# Mutations in an antibody Fv modelled against a STAS domain-containing protein

The target was a STAS domain-containing protein from Rhodospirillales.

Target sequence: MDYAFTTIEGCDGILLSGRCTYEDGTRFHDMLRDWDFAASPKVPIDLRFVTFIDSAAIGMMFILANRCREAGGHIIASGAAPHILRALRRAALDRYMEFR

Starting Fv, numbered sequentially along each chain: VH: QVQLLESGGKLVKPGGSLRLSCAASGFTFSDSSMIWIRQAPGKGLEWISYIWEFPGVPIYADSLMGRFTISRDNAKNSLYLQMNSLRTEDTAVYYCARDYFVYEPGIGVFFLIDHWGQGTLVTVSS VL: DIVMTQSPLSLPVTPGEPASISCRSSQSFDPSKGNNDLEWYLQKPGQSPQLLIYLISNRFSGVPDRFSGSGSGTDFTLKISRVEAEDAGVYYCMQGLEYPFTFGGGTKVEIK

Co-folded model of the target and the binder:
Amino acid sequence: MDYAFTTIEGCDGILLSGRCTYEDGTRFHDMLRDWDFAASPKVPIDLRFVTFIDSAAIGMMFILANRCREAGGHIIASGAAPHILRALRRAALDRYMEFR
Amino acid sequence: QVQLLESGGKLVKPGGSLRLSCAASGFTFSDSSMIWIRQAPGKGLEWISYIWEFPGVPIYADSLMGRFTISRDNAKNSLYLQMNSLRTEDTAVYYCARDYFVYEPGIGVFFLIDHWGQGTLVTVSS
Amino acid sequence: DIVMTQSPLSLPVTPGEPASISCRSSQSFDPSKGNNDLEWYLQKPGQSPQLLIYLISNRFSGVPDRFSGSGSGTDFTLKISRVEAEDAGVYYCMQGLEYPFTFGGGTKVEIK
């Protein structure tokens, strides 16, 4: 998994790319540490370049969503491939973030 | 082999409480989502609750939220359903099931309800 | 909640004959948005439900090829090309598009 902090539709956001798996735990924690949740009430996340996600990576997405909500914020995730979006919704992640 | 075994179903009076258990074996329980589904006698299937493998992500059918609580104990490979304020319409066989993560080339990632327990009967009657 | 409506409610079948079971959803499925999670289950007499078909048309492991699923939009069909005695039971469709997941009312297949 690679990540970049970038501008998405005029807001600071996160671009995720590649295969998101259990092996990305350290990189995911670095991303969470470096993101300023208090300064960014809206967090757009671009999933267009995510090619694979496992159940551990779904759990990391829950951690991200909870951190954002604790700061009073909201995540908007966009561009997930249909099979990834279906898996994220099956895991009920759409109760914790908005999917477009 | 994957095995799911429900227990704790019995006769209770309206307004009573009951805790159901589901013992799991033959797979890594902590890596699986778990579901409760019920079936009233002579009736169809009703999905009632879901718990993701991480604690604190439970979901309920809207009509049952607040009366039932799903929980899991990964150290004991066990799923639970605490049922309070029971009504006669809660009379059913209660099944536990797992929602299993799958990857298939050409299809991608998805989940399947691939194993169900044998069920435990809860009867709510005065 | 999404309502799943099955027909017929009861389907007596002579062994060796085909069977067709209909399932209609109150909400349209759009596969381009990941909304293709339509499943079929069989509950044999005295048994727990078992998965037959997932994602509209994929047979689960060990399911005989006489079972096939199809459909799109709001209308879905389970077909059994030649019914065998062991196929008796109640068939349910289920939608996995949004919580709460909901089942159809069931179709009882009886062997004549």

All structures and binding effects were computational predictions, not measurements.

## 1. VH E53A/V109Y and VL N36Y

In the starting template, VH E53 grazed target S55 and A56, VH V109 packed against target F52 and H83 with backbone hydrogen bonds to H83 and R86, and VL N36 hydrogen-bonded to target R86. The mutant was a poorer predicted binder. VH A53 made no steady contact, and VL Y36 kept the bond to R86. VH Y109 reached target I53 and I84 but lost the backbone bond to H83, so broader contact did not guarantee improvement.

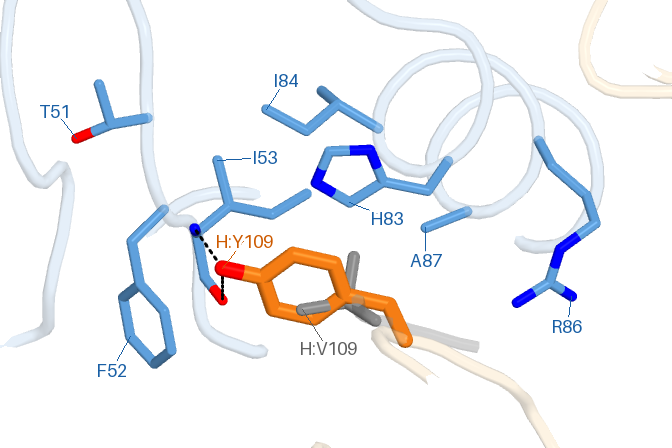
VH V109Y near target F52, I53, H83 and I84, with the old side chain gray, the new one orange and target residues blue. Each close-up shows one of several predicted models, with close polar atoms joined by dashes; the text counts only contacts that most of the models share.

## 2. VH Y50E

VH Y50, in CDR-H2, lay at the edge of contact with target R90 and A91. Computed binding went down sharply, and the complex could not be modelled reliably. The ring may have supported neighboring interface residues in a way that a charged glutamate could not.

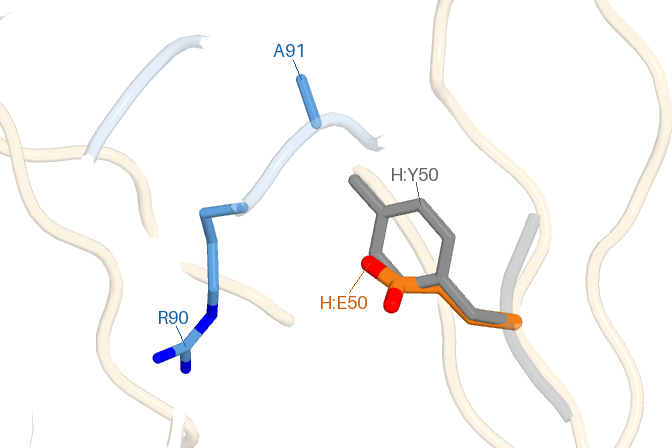
VH Y50E superimposed on the template pose, beside target R90 and A91.

## 3. VH D99S and VL S32K/F101G

VH D99 in CDR-H3 formed a salt bridge with target R90, VL F101 in CDR-L3 packed against the same arginine, and VL S32 brushed target P82. Predicted affinity fell steeply, leaving no dependable binding orientation. Removing two partners of R90 at once was a plausible cause, although no mutation was isolated.

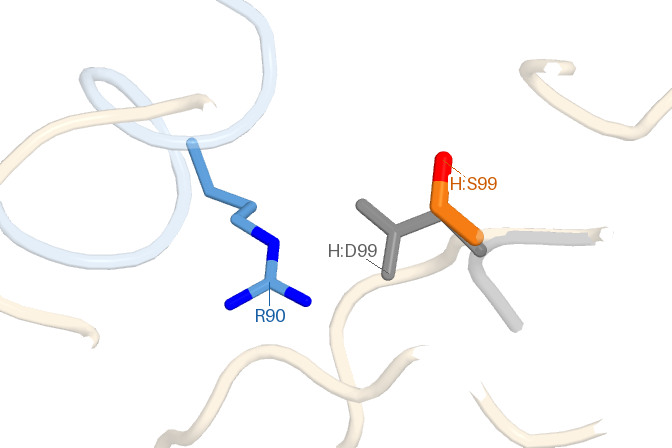
VH D99S overlaid on the template pose, with target R90.

## 4. VH E53H/Y103W and VL L55Y

VH E53 lightly touched target S55 and A56, VH Y103 rested on target F52, and VL L55 lay against target R86. The combination was computed to be strongly unfavorable, and its placement was uncertain. Three bulkier side chains may have crowded the interface.

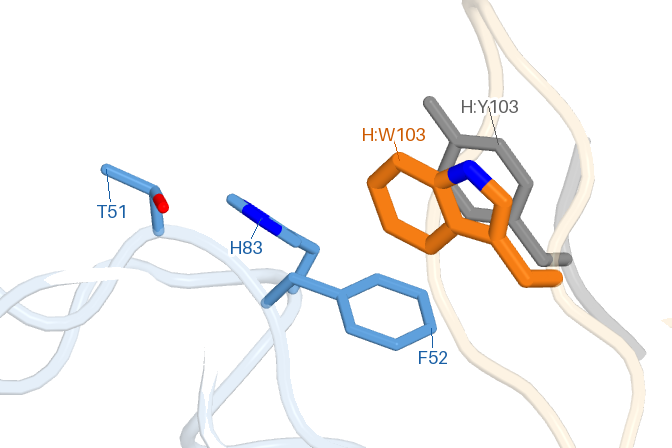
VH Y103W with target T51, F52 and H83.

## 5. VH D99N/F111L and VL G34L

VH D99 paired with target R90, VH F111 covered target I58, A87 and R90, and VL G34 sat just within reach of target P82 and R86. This mutant came out far behind in the prediction, without a trustworthy model of the complex. Asparagine retained the shape of aspartate but not its charge, which may have mattered, as may the lost ring or the bulk added to CDR-L1.

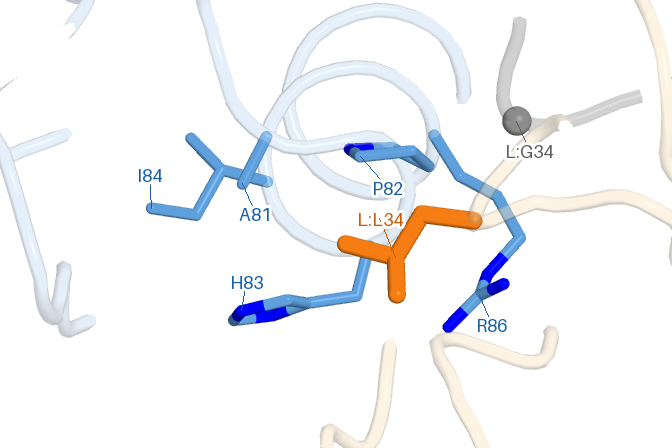
VL G34L placed on the template pose, near target P82, H83 and R86.

## 6. VH E53N/D99Y/I113R

VH E53 skimmed target S55 and A56, while VH D99 made its salt bridge to target R90 and VH I113 marginally touched that residue. Computed binding dropped greatly, and no convincing docked arrangement emerged. Removing an acid and adding a base near R90 could have turned attraction into repulsion.

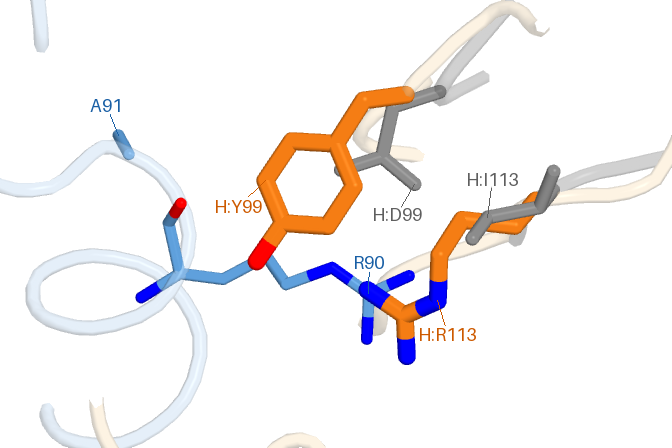
VH D99Y/I113R superimposed on the template pose, with target R90 and A91.

## 7. VH I59W

VH I59, in CDR-H2, packed against target A92 and R95. Predicted affinity rose, and the mutant became the template. The contacts did not explain the gain: the tryptophan only grazed R95, and VH F101 lost its packing on target S55. Later models did place the indole against both A92 and R95.

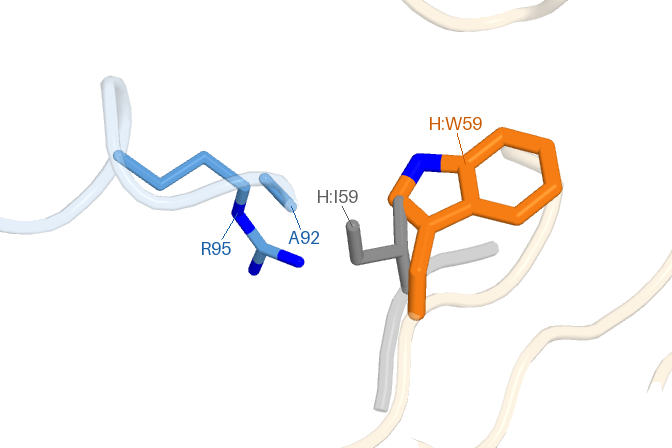
VH I59W beside target A92 and R95.

## 8. VH D99L

The salt bridge from VH D99 to target R90 was here altered on its own. The mutation was computed to be highly unfavorable, and the Fv had no reliable position on the target. Leucine is close to aspartate in size but offers neither charge nor side-chain hydrogen bonds, suggesting that filling the space was insufficient.

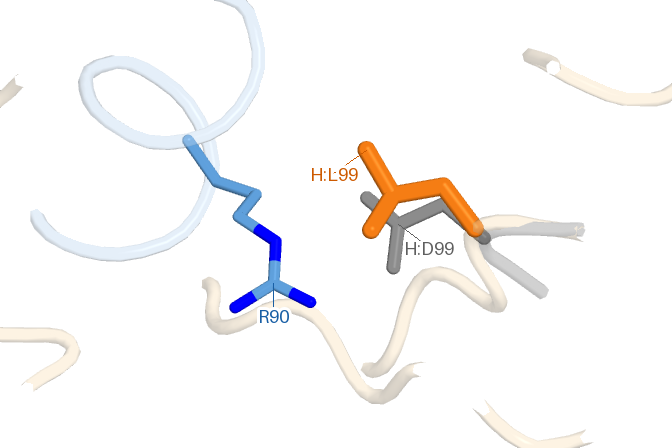
VH D99L laid over the template pose, next to target R90.

## 9. VH E53L/F54Q/V109N

VH E53 grazed target S55, and VH F54 packed on target S55, A56 and G59. VH V109 contacted target F52 and H83, with backbone bonds to H83 and R86. The mutant came out ahead in the prediction and replaced the template.

VH N109 kept both backbone bonds and added hydrogen bonds to target H83 and the I53 backbone. VH L53 packed on target S55, while VH Q54 largely withdrew. VH Y50, W52 and P55 gained packing on target A91, S55 and G59, respectively, although VH F111 left target I58. The added polar bonds and closer CDR-H2 fit could each have contributed.

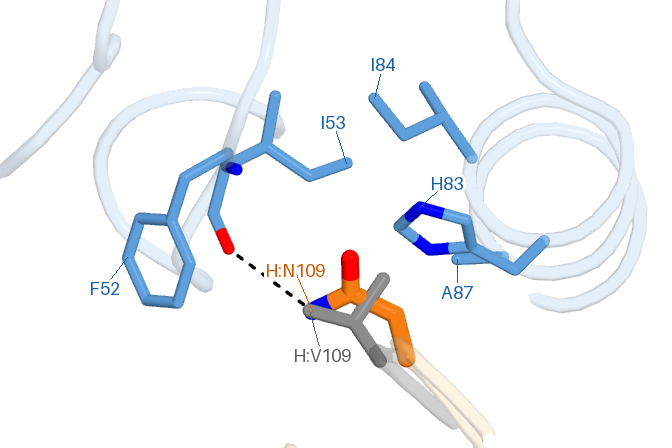
VH V109N among target F52, I53, H83 and I84.

## 10. VL L55D

VL L55, in CDR-L2, packed against target R86. Predicted affinity fell markedly. The aspartate formed a salt bridge with R86, as did VL D37, but VH N109 lost its backbone bond to target H83, and VH P55 and F101 lost packing on target I63 and I58, respectively. The ion pairs apparently did not compensate for these losses and the missing nonpolar surface.

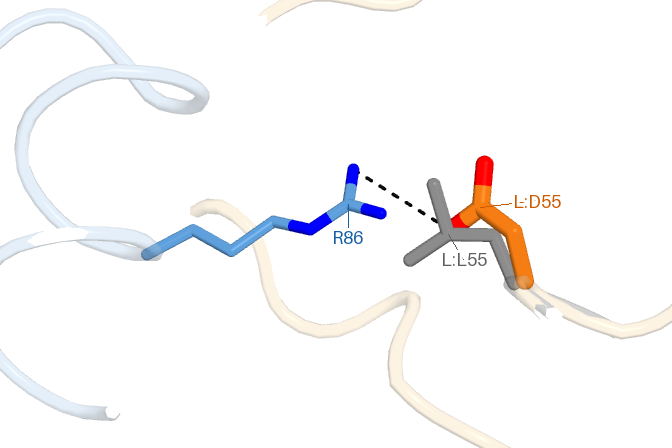
VL L55D with target R86.

## 11. VH F101V

VH F101, in CDR-H3, spanned target I53, D54, S55 and I58. The mutant was a much poorer predicted binder. Valine retained only a glancing contact with S55, probably because it was too short to cover the surface beneath the ring.

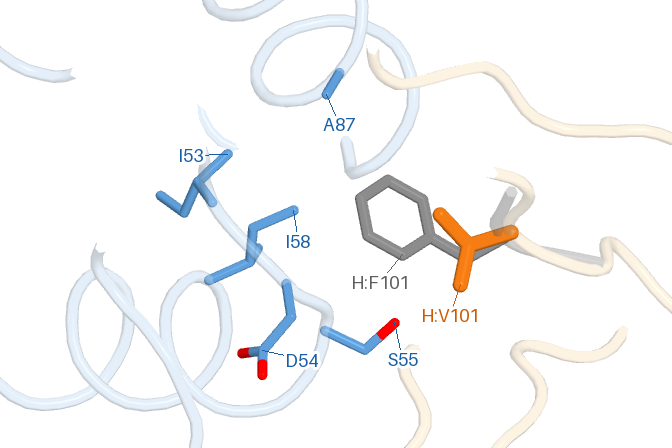
VH F101V facing target I53, D54, S55 and I58.

## 12. VL G34I

In this template, VL G34 in CDR-L1 made a backbone hydrogen bond to target R89. Computed binding went down. Isoleucine packed on target L85, R86 and R89, but the backbone bonds from VL positions 33 and 34 to R89 disappeared, as did some VH packing on target I58 and I63. A branched residue may have disturbed a loop shape that glycine permitted.

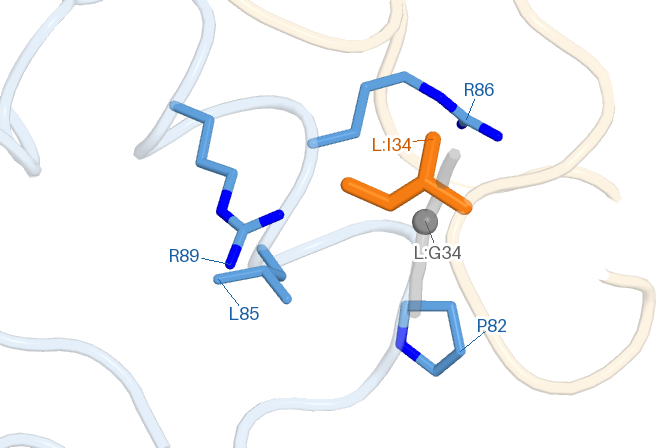
VL G34I near target L85, R86 and R89.

## 13. VL S32A/L97V/F101Y

VL S32 and L97 made marginal contact with target P82 and R89, respectively, and VL F101 packed on target R90. The set was computed to be unfavorable. VL A32 and Y101 preserved the earlier contacts, VL V97 had no persistent partner, and VH F101 gained target A87. These small differences offered no clear explanation.

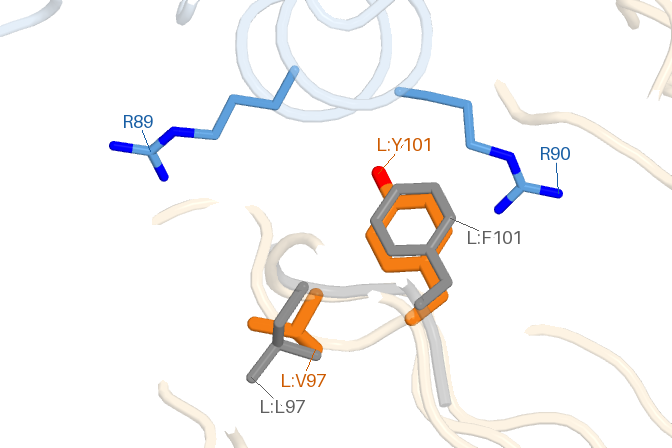
VL L97V/F101Y with target R89 and R90.

## 14. VH D99Y

VH D99 still formed the salt bridge with target R90. The mutant came out far behind in the prediction. Tyrosine packed on R90 and hydrogen-bonded to it, including its backbone, and nearby VH residues gained contacts with target A87 and A91. However, the ion pair was gone, as were the bonds from VH N109 to target H83. Every replacement tried at VH 99 removed the charge, supporting the inference that R90 needed an acidic partner there.

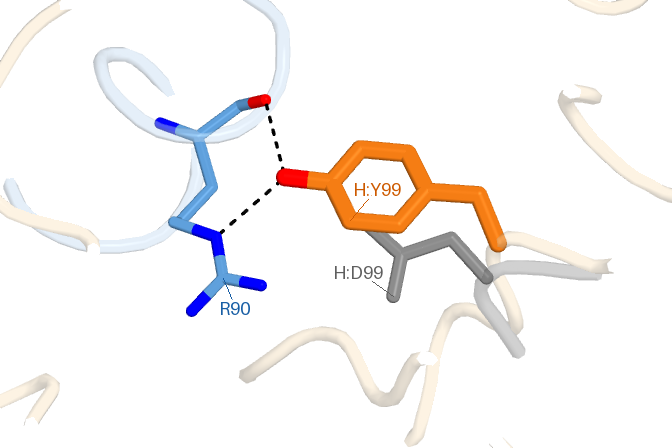
VH D99Y alongside target R90.

## 15. VH W52K/Y103D/N109D

VH W52 packed on target S55, I58, F62 and A91, VH Y103 on target F52, and VH N109 hydrogen-bonded to target I53, H83 and R86. Computed binding went down drastically, and the binding mode was unresolved. Placing charges against largely nonpolar surfaces was probably costly, and aspartate also lacked the side-chain hydrogen-bond donor of asparagine.

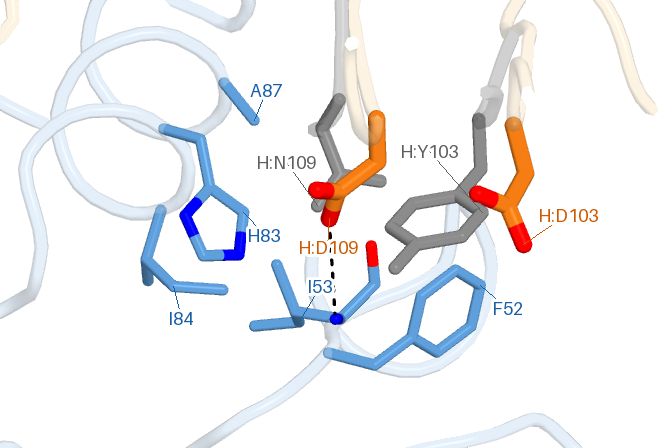
VH Y103D/N109D near target F52, I53 and H83.

## 16. VL Y99F

VL Y99, in CDR-L3, packed on target R90 and A92 and hydrogen-bonded to the R90 backbone. Predicted affinity fell. Phenylalanine only brushed target A92 and R95, and VL K33 lost its backbone bond to target R89. The hydroxyl therefore seemed to hold the ring in place.

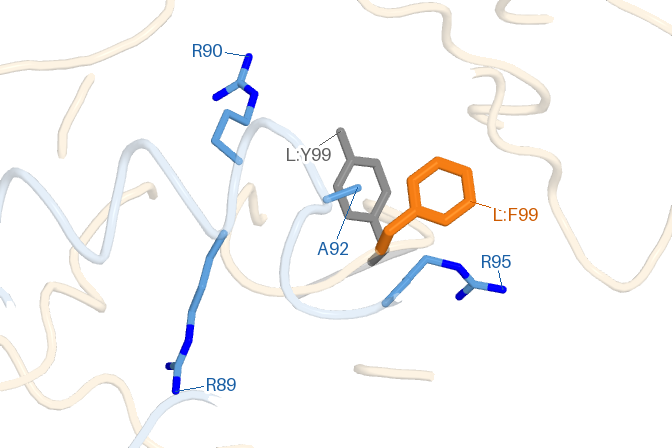
VL Y99F with target R89, R90, A92 and R95.

## 17. VH W52Y/W59Y/F111I

VH W52 lay against target S55, I58, F62 and A91, VH W59 against target A92 and R95, and VH F111 against target A87 and R90. The mutant was a far poorer predicted binder. VH Y52 kept its partners, adding target G59 and a bond to the S55 backbone. VH Y59 lost target A92, and VH I111 lost target A87 while gaining a backbone bond to R90. Smaller side chains may have fitted less snugly, but their separate effects were unknown.

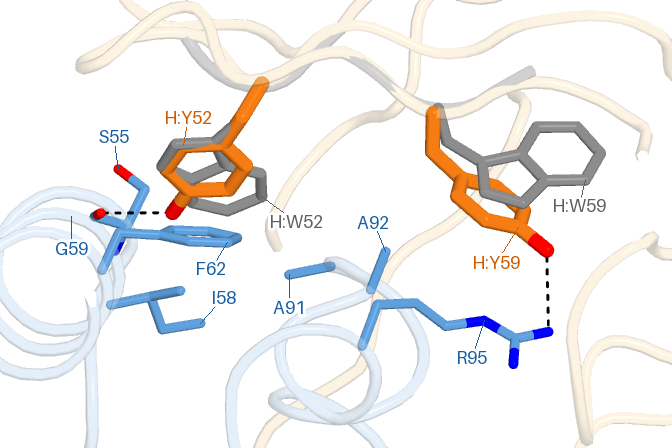
VH W52Y/W59Y beside target S55, I58, F62, A92 and R95.

## 18. VH S32Y/S33A and VL F101V

VH S32 and S33, in CDR-H1, had no lasting target contact, whereas VL F101 packed on target R90. The combination was computed to be favorable and was retained. None of the new residues steadily touched the target. Framework residue VH W47 gained packing on R90 and VH F101 on target A87, while the VL E39 salt bridge to R90 and the VL K33 bond to target R89 were lost. Any benefit was presumably indirect and could not be assigned to one mutation.

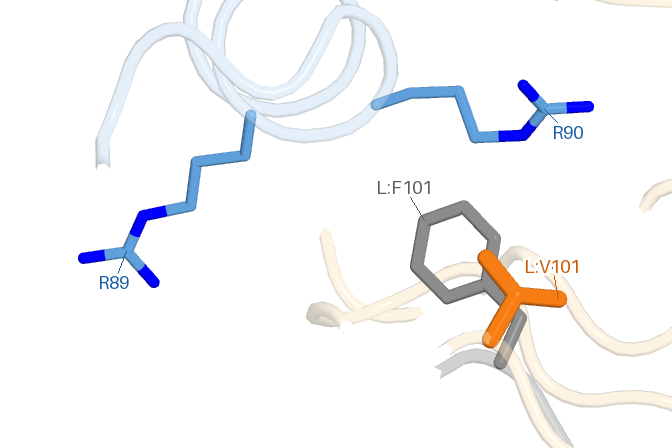
VL F101V near target R89 and R90.

## Final design and target preferences

Mutant 18 was the best overall and a far better predicted binder than the starting Fv, with a confidently modelled interface. It carried VH S32Y/S33A/E53L/F54Q/I59W/V109N and VL F101V.

Final sequence: VH: QVQLLESGGKLVKPGGSLRLSCAASGFTFSDYAMIWIRQAPGKGLEWISYIWLQPGVPWYADSLMGRFTISRDNAKNSLYLQMNSLRTEDTAVYYCARDYFVYEPGIGNFFLIDHWGQGTLVTVSS VL: DIVMTQSPLSLPVTPGEPASISCRSSQSFDPSKGNNDLEWYLQKPGQSPQLLIYLISNRFSGVPDRFSGSGSGTDFTLKISRVEAEDAGVYYCMQGLEYPVTFGGGTKVEIK

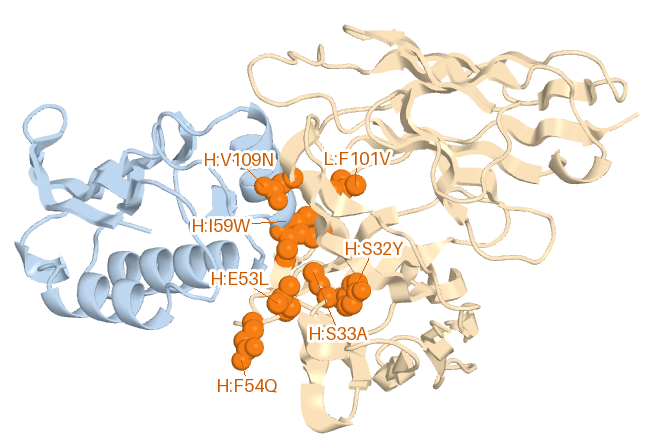
The final complex, with the target pale blue, the Fv pale orange and side chains differing from the start shown as orange spheres.

The predictions favored an interface centered on target R90, with aspartate at VH 99 for the salt bridge and tyrosine at VL 99 for the backbone hydrogen bond. VL D37 supplied another salt bridge, and VH W47 and F111 packed around the arginine. Target R86 differed: it was better served by leucine at VL 55 than by an acid, alongside hydrogen bonds from VL N36 and the CDR-H3 backbone.

Elsewhere, the models favored large aromatic side chains: VH F101 over target I53 to I58, VH W59 near target A92 and R95, and, on evidence from combined mutations only, VH W52 against target I58, F62 and A91 and VH Y103 against target F52. Asparagine at VH 109 and leucine at VH 53 belonged to a favorable set, contacting the target I53 backbone and S55, respectively.

The predictions argued against neutralizing VH D99, shrinking VH F101, removing the VL Y99 hydroxyl, adding bulk at VL G34, or placing acids at VH 50 or VL 55. New contacts often failed to make up for the loss of established ones.